# Mutating a minibinder against Gar1

Our target was the H/ACA RNA-protein complex protein Gar1, from Thermoprotei.

Target sequence: MRPIGKVRLFTRNKNLLVEAGEVPEIGEKVYDEKMAVVGYVYDVIGPVSAPFVLVKVDESRWKPEAFIGKILYWKGSPRRNGKKKRGVKTHVGR

Starting binder: PNFYGPSPRGKIDRYLYLRRLVKRDPSEETRREYRRAKELYEDLEEVMPEEVRRMTEELERLQ

Predicted structure:
């Protein structure tokens, strides 16, 4: 588990705003300190030198305000390829 | 400074564009893109409310 950073606030769009020291890829699962899934990376905003990660949270399972001030975590990218793609594009299913 | 993806001003500009576009072309795709842009705009407002207000006013004057 790698720390993303500290939760600053919870937005009206159900995102936790995380002051990030490390920035996961969009879509990555996000965990609390007990390794429970909190949500996923919805987007990243702000400059590269001071990024904020928006984490989408399922309110049916969590009281999001309880995360304010807490550290959130991710498993780390295997990186082999953040860019390795099949390049597939829309290879139309023919 | 460099940004992850579009700058804050770029995100605001896209929101304003989609807000106008969805009125003229309310396709499901356009509505979905508008909703996402609106959510990002609102979250930017929570992070930097005065900058978002200033940039929104500047961009709206260009219309």
């Amino acid at each position: 588990m790698r720390p993303i950073g500290k939760v600053r606030l919870f937005t009206r769009n159900k995102n936790l705003l995380v002051e990030a020291g490390e920035v996961p890829e969009i879509g990555e699962k996000v965990y609390d300190e007990k390794m429970a899934v909190v949500g996923y990376v919805y987007d990243v905003i702000g400059p590269v030198s001071a990024p904020f990660v928006l984490v989408k949270v399922d309110e049916s399972r969590w009281k999001p305000e309880a995360f304010i001030g807490k550290i959130l975590y991710w498993k780390g990218s295997p990186r082999r390829n953040g860019k390795k793609k099949r390049g597939v594009k829309t290879h139309v299913g023919r | 400074p460099n940004f992850y993806g579009p700058s804050p001003r770029g995100k605001i500009d896209r929101y304003l564009y989609l807000r106008r576009l969805v009125k003229r072309d309310p396709s499901e795709e356009t509505r979905r893109e508008y909703r996402r842009a609106k959510e990002l705009y609102e979250d930017l407002e929570e992070v930097m409310p005065e900058e978002v207000r200033r940039m929104t006013e500047e961009l709206e004057r260009l219309q």

Every structure, and every gain, loss or lack of change, was estimated by computation rather than measured.

## 1. K38F/E39R/D43F

We began with three mutations in the binder's second helix. Lys38 had no steady target contact. Glu39 formed a salt bridge with target Lys56 and hydrogen bonds with Asn13 and Tyr42, while binder Asp43 hydrogen-bonded to target Thr11, Asn13 and Asn15.

The combination was predicted to impair binding, and the starting design remained the parent, our best so far. No reliable pose emerged. Losing two well-connected carboxylates was a plausible cause, though the mutations' effects could not be separated.

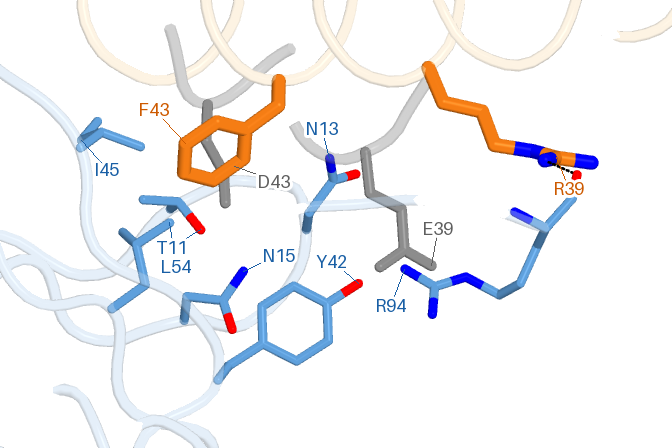
D43F and E39R near target Thr11, Asn13, Asn15 and Tyr42, with old side chains in gray, new ones in orange and target residues in blue. Each close-up shows one of several predicted models, with close polar atoms joined by dashes; the discussion ignores those that don't recur across predictions.

## 2. E42D

Binder Glu42, on the same helix, rested against target Arg12 and hydrogen-bonded to Asn13. Aspartate kept the charge with one methylene fewer.

The modelled interaction got weaker, and the binder could not be placed with confidence. Perhaps the shorter side chain no longer reached Asn13.

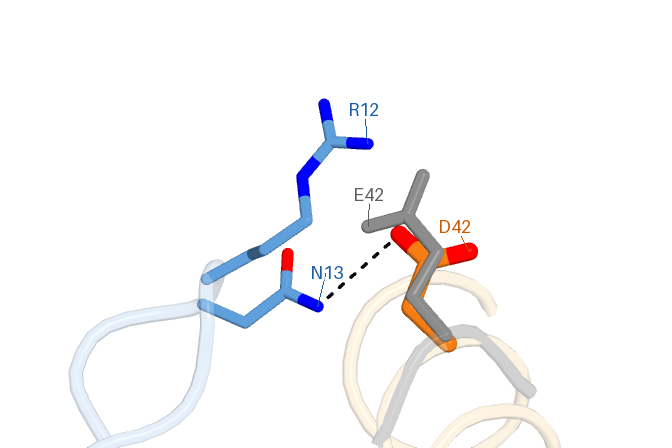
E42D beside target Arg12 and Asn13.

## 3. A37V

Next, binder Ala37, a second-helix residue without a steady target partner, became valine.

This was computed to be unfavorable. The pose was uncertain, so contacts offered no explanation, but the branched valine may have suited the helix less well than alanine.

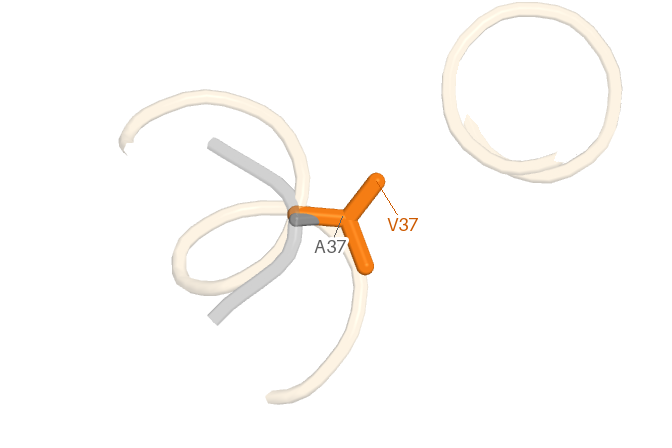
A37V, with no target residue near enough to draw.

## 4. E39K

What about reversing the charge of binder Glu39 alone? In the parent it engaged target Asn13, Tyr42 and Lys56.

Lysine was predicted to be harmful. There was no trustworthy structure to inspect, but the mutation probably replaced a salt bridge to Lys56 with repulsion between two positive charges.

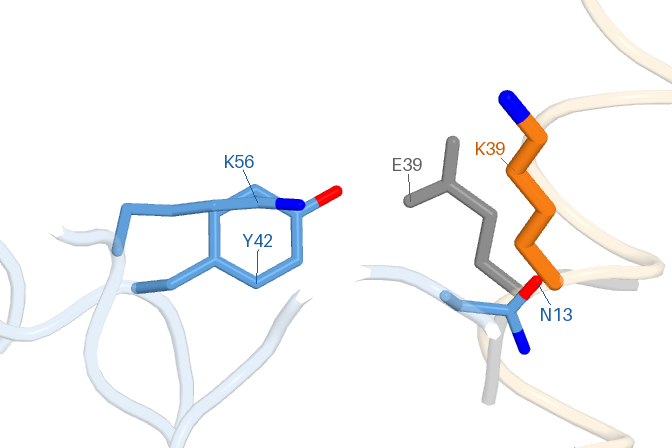
E39K with target Asn13, Tyr42 and Lys56.

## 5. E46Q

Near the end of the second helix, binder Glu46 lay against target Thr11. Glutamine exchanged its carboxylate for a neutral amide of similar size.

The mutation was predicted to improve binding, and this variant became the parent. Gln46 kept the Thr11 contact and added a hydrogen bond to the backbone of target Arg12, although binder Asp43 lost touch with target Leu54. An amide can donate hydrogen bonds as well as accept them, which may have suited this target loop.

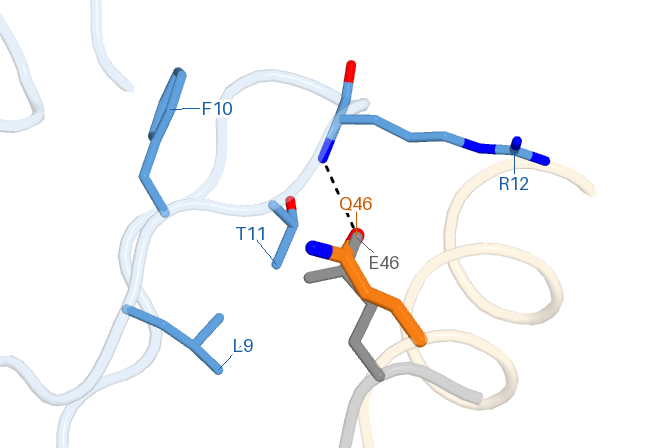
E46Q alongside target Leu9, Phe10, Thr11 and Arg12.

## 6. F3L/L40H/Q46Y

Here three binder positions changed together. Phe3, in the opening loop, touched target Gly46 and Pro47. On the second helix, Leu40 sat against target Tyr42 and Asp43, and Gln46 met target Thr11 and Arg12.

The modelled interaction got much weaker, with no dependable pose. A smaller loop residue, a more polar residue at position 40 or the loss of the glutamine's hydrogen bond could each have contributed.

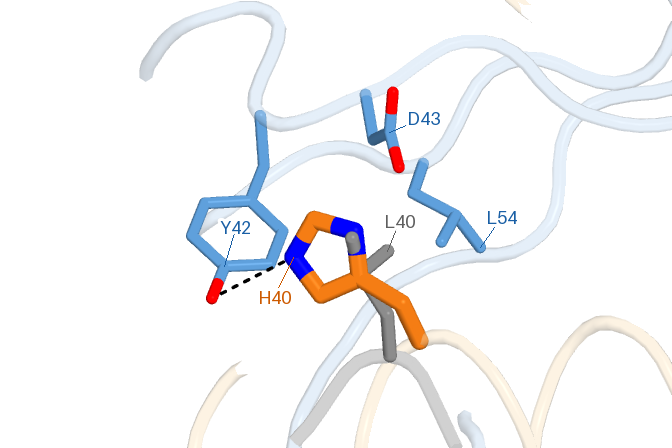
L40H facing target Tyr42, Asp43 and Leu54.

## 7. Y4F

Tyr4, in the binder's opening loop, contacted a hydrophobic patch of target Val23, Val44, Val48 and Pro51. Phenylalanine removed only its hydroxyl.

This was computed to be favorable, and Y4F was carried forward. Curiously, Phe4 held no steady target contact, and binder Asn2 and Lys11 let go of target Val48 and Ile45, respectively. Meanwhile, binder Pro8 gained contact with target Gly46, and binder Asp43 regained target Leu54. The loop may have settled differently, but the contacts did not clearly explain the gain.

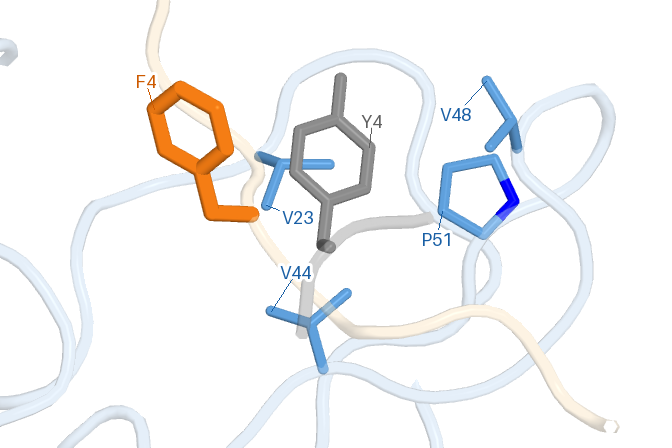
Y4F with target Val23, Val44, Val48 and Pro51.

## 8. G5F

One step along the loop, binder Gly5, which had no regular partner on the target, became phenylalanine.

The variant was predicted to impair binding. Yet Phe5 reached target Val44, and binder Lys11 returned to target Ile45. Added contacts can come at a price, and here the loop may have needed backbone angles that glycine adopts more easily.

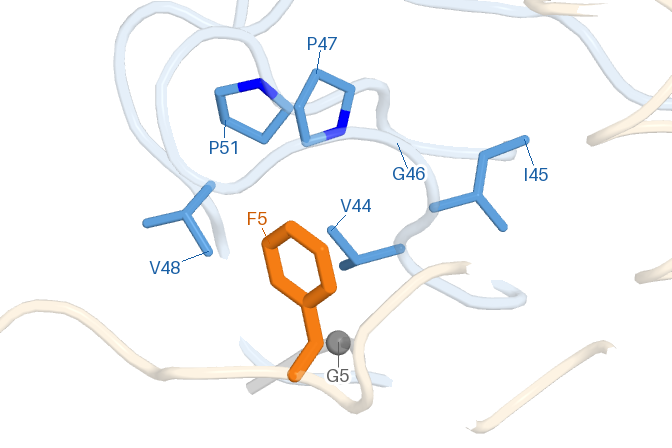
G5F near target Val44, Ile45, Val48 and Pro51.

## 9. L40K

Back on the second helix, binder Leu40, which leaned on target Tyr42 and Asp43, became lysine.

The change was computed to be strongly unfavorable. Lys40 only grazed target Asp43, the pose shifted, and binder Arg36 lost both its packing and its hydrogen bond with target Tyr42. Some contacts appeared elsewhere, but a charged group was probably costly to shield from water against these strands, even beside an aspartate.

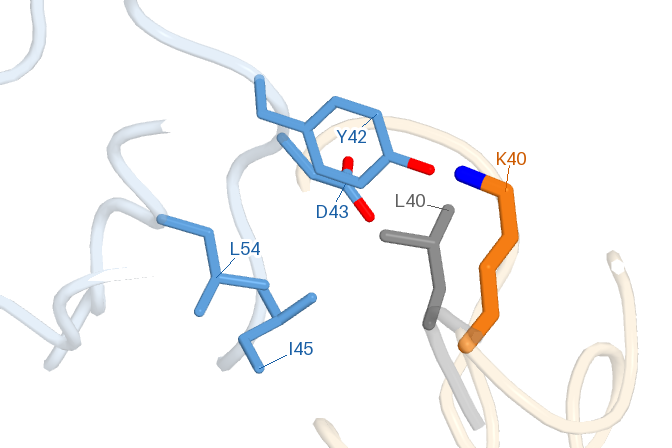
L40K with target Tyr42, Asp43, Ile45 and Leu54.

## 10. P6Y

Binder Pro6 sat in the opening loop without consistently touching the target. This variant put tyrosine there.

The modelled interaction got stronger, giving us a new parent. Tyr6 lay against target Val44, Ile45 and Val48. Its ring probably covered hydrophobic surface that proline had left exposed, though freeing the backbone from proline's constraint may also have mattered.

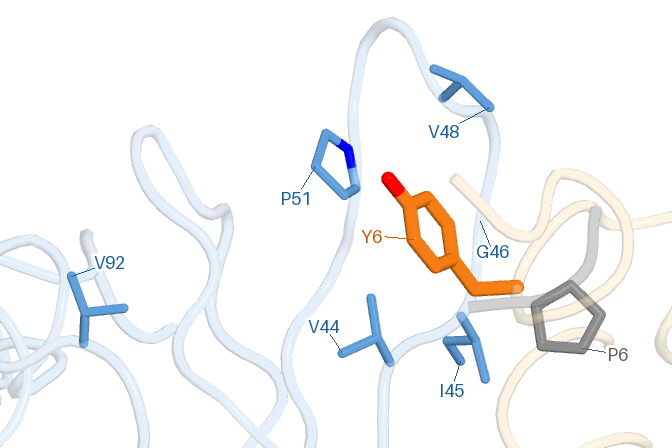
P6Y beside target Val44, Ile45, Val48 and Pro51.

## 11. E39A/D43A/V47L

All three of these mutations lay on the binder's second helix. Glu39 bonded to target Asn13, Tyr42 and Lys56, and Asp43 to target Thr11, Asn13 and Asn15. Binder Val47 nestled against target Leu17 and Phe52.

Together they were predicted to be very harmful, and no convincing pose was found. Alanine side chains cannot form hydrogen bonds or salt bridges, so the loss of that polar network seemed the likeliest cause. Crowding by the larger leucine could not be excluded.

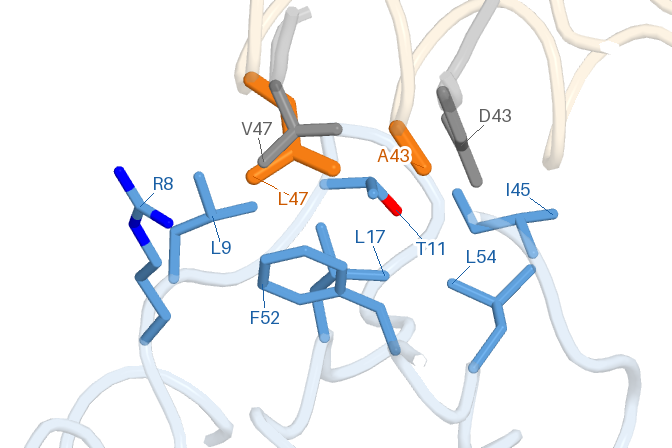
D43A and V47L with target Thr11, Leu17, Phe52 and Leu54.

## 12. N2P/F4Y/M55L

This variant changed Asn2 and Phe4 in the binder's opening loop and Met55 in its third helix. None had a steady target contact in the parent.

The set was predicted to be helpful, and all three were kept, returning position 4 to tyrosine. The new residues made no lasting target contacts either, and binder Asp43 lost target Leu54, so the contacts left the gain unexplained. Proline might have stiffened the loop, but no single mutation could take the credit, and tyrosine was not shown to beat phenylalanine.

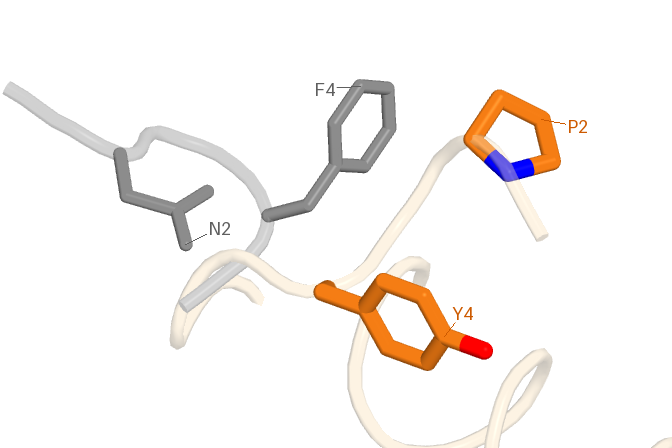
F4Y and N2P, with the old binder overlaid on the new pose and no target residue close enough to show.

## 13. P8F

Pro8, in the binder's first helix, touched the target loop at Gly46 and Pro47. It became phenylalanine.

This mutation was computed to be unfavorable. Phe8 kept both partners and a few contacts formed elsewhere, but binder Tyr6 lost target Val44. The larger ring may have nudged the neighboring binder loop away from its hydrophobic patch.

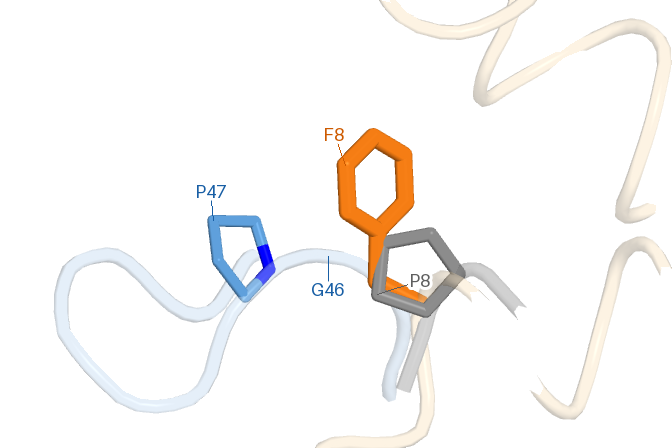
P8F next to target Gly46 and Pro47.

## 14. L40K

In the current parent, binder Leu40 contacted target Ile45 as well as Tyr42 and Asp43. Lysine was now tried in this setting.

It was predicted to impair binding severely. Lys40 retained only Tyr42 and the binder shifted. Its Pro2 and Phe3 found target contacts, but Tyr6 lost target Val44 and Val48, and Pro8 lost target Gly46. Similar results in two parents suggested that leucine's nonpolar side chain helped seat the whole binder.

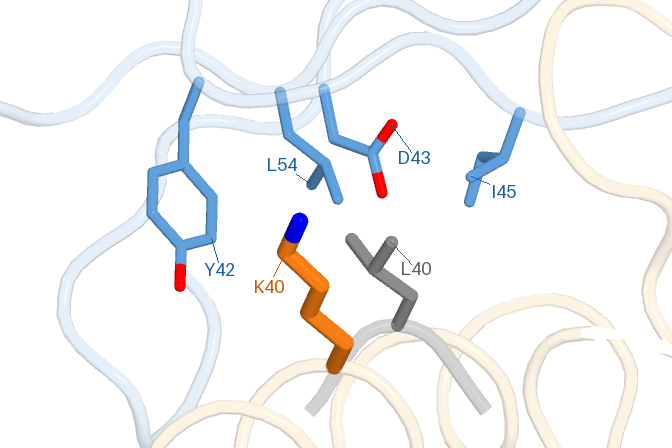
L40K opposite target Tyr42, Asp43, Ile45 and Leu54.

## 15. T30I

Early in the second helix, binder Thr30 had no stable contact with the target. Isoleucine made this position more hydrophobic.

The mutation was predicted to be harmless but no real help, so the parent stayed. Ile30 also found no steady partner, presumably because it lay away from the interface.

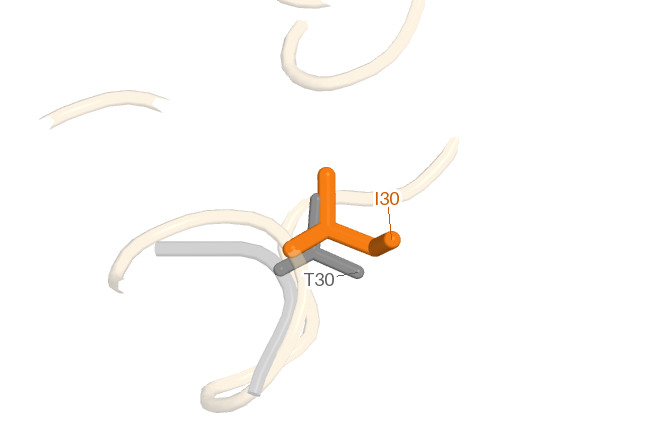
T30I, with no target residue within drawing distance.

## 16. Y6W/R36F/E39W

Binder Tyr6 touched target Val44 and Val48. On the second helix, Arg36 formed a salt bridge with target Asp43 and hydrogen-bonded to the backbone of Tyr42, while Glu39 engaged target Asn13, Tyr42 and Lys56. Each received a new aromatic side chain.

The modelled interaction got far weaker, and the binder's placement was unresolved. Removing the charges behind both salt bridges was a likely reason, although the added bulk could have contributed too.

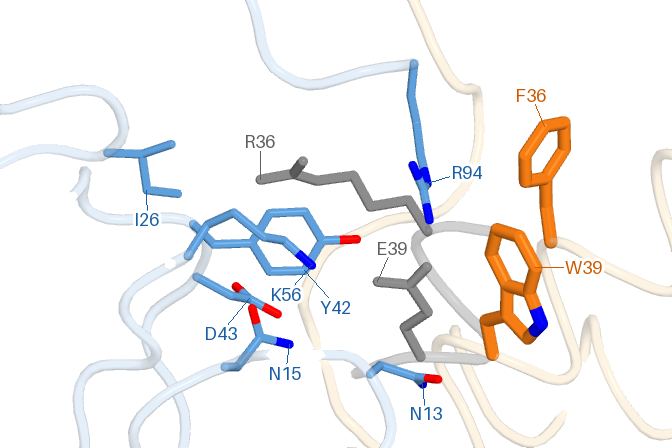
E39W and R36F near target Asn13, Tyr42, Asp43 and Lys56.

## What the predictions favored

The best design was variant 12, predicted to bind far better than the start. It carried N2P/P6Y/E46Q/M55L, with Y4F having been adopted and later reversed.

Final binder: PPFYGYSPRGKIDRYLYLRRLVKRDPSEETRREYRRAKELYEDLEQVMPEEVRRLTEELERLQ

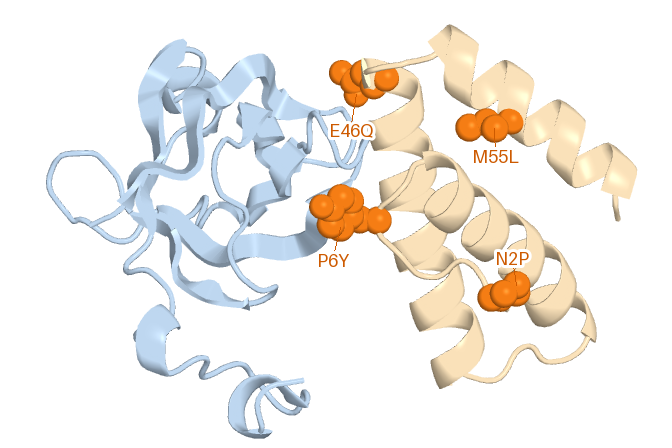
The final complex, with the target in pale blue, the binder in pale orange and side chains that differ from the start as orange spheres.

So what did Gar1 want? The predictions favored a second helix with well-matched polar groups. Binder Arg36 supplied a positive charge for target Asp43, and binder Glu39 a negative one for target Lys56. Binder Asp43 hydrogen-bonded to target Thr11, Asn13 and Asn15. Along that same stretch, glutamate was preferred to aspartate at binder position 42, and glutamine to glutamate at 46.

They also favored nonpolar contact beside that network, most clearly leucine at binder position 40, against target Tyr42 and Ile45. Binder Leu44 met target Ile45, and Val47 met target Leu17 and Phe52, though neither was tested alone. Near the binder's N-terminus, the preference was for tyrosine at 6, over target Val44 and Val48, and a compact proline at 8, against target Gly46 and Pro47.

The changes to avoid, by these predictions, were lysine at binder position 39 or 40, phenylalanine at 5 or 8, valine at 37, and combinations that stripped the helix of its salt bridges and hydrogen bonds.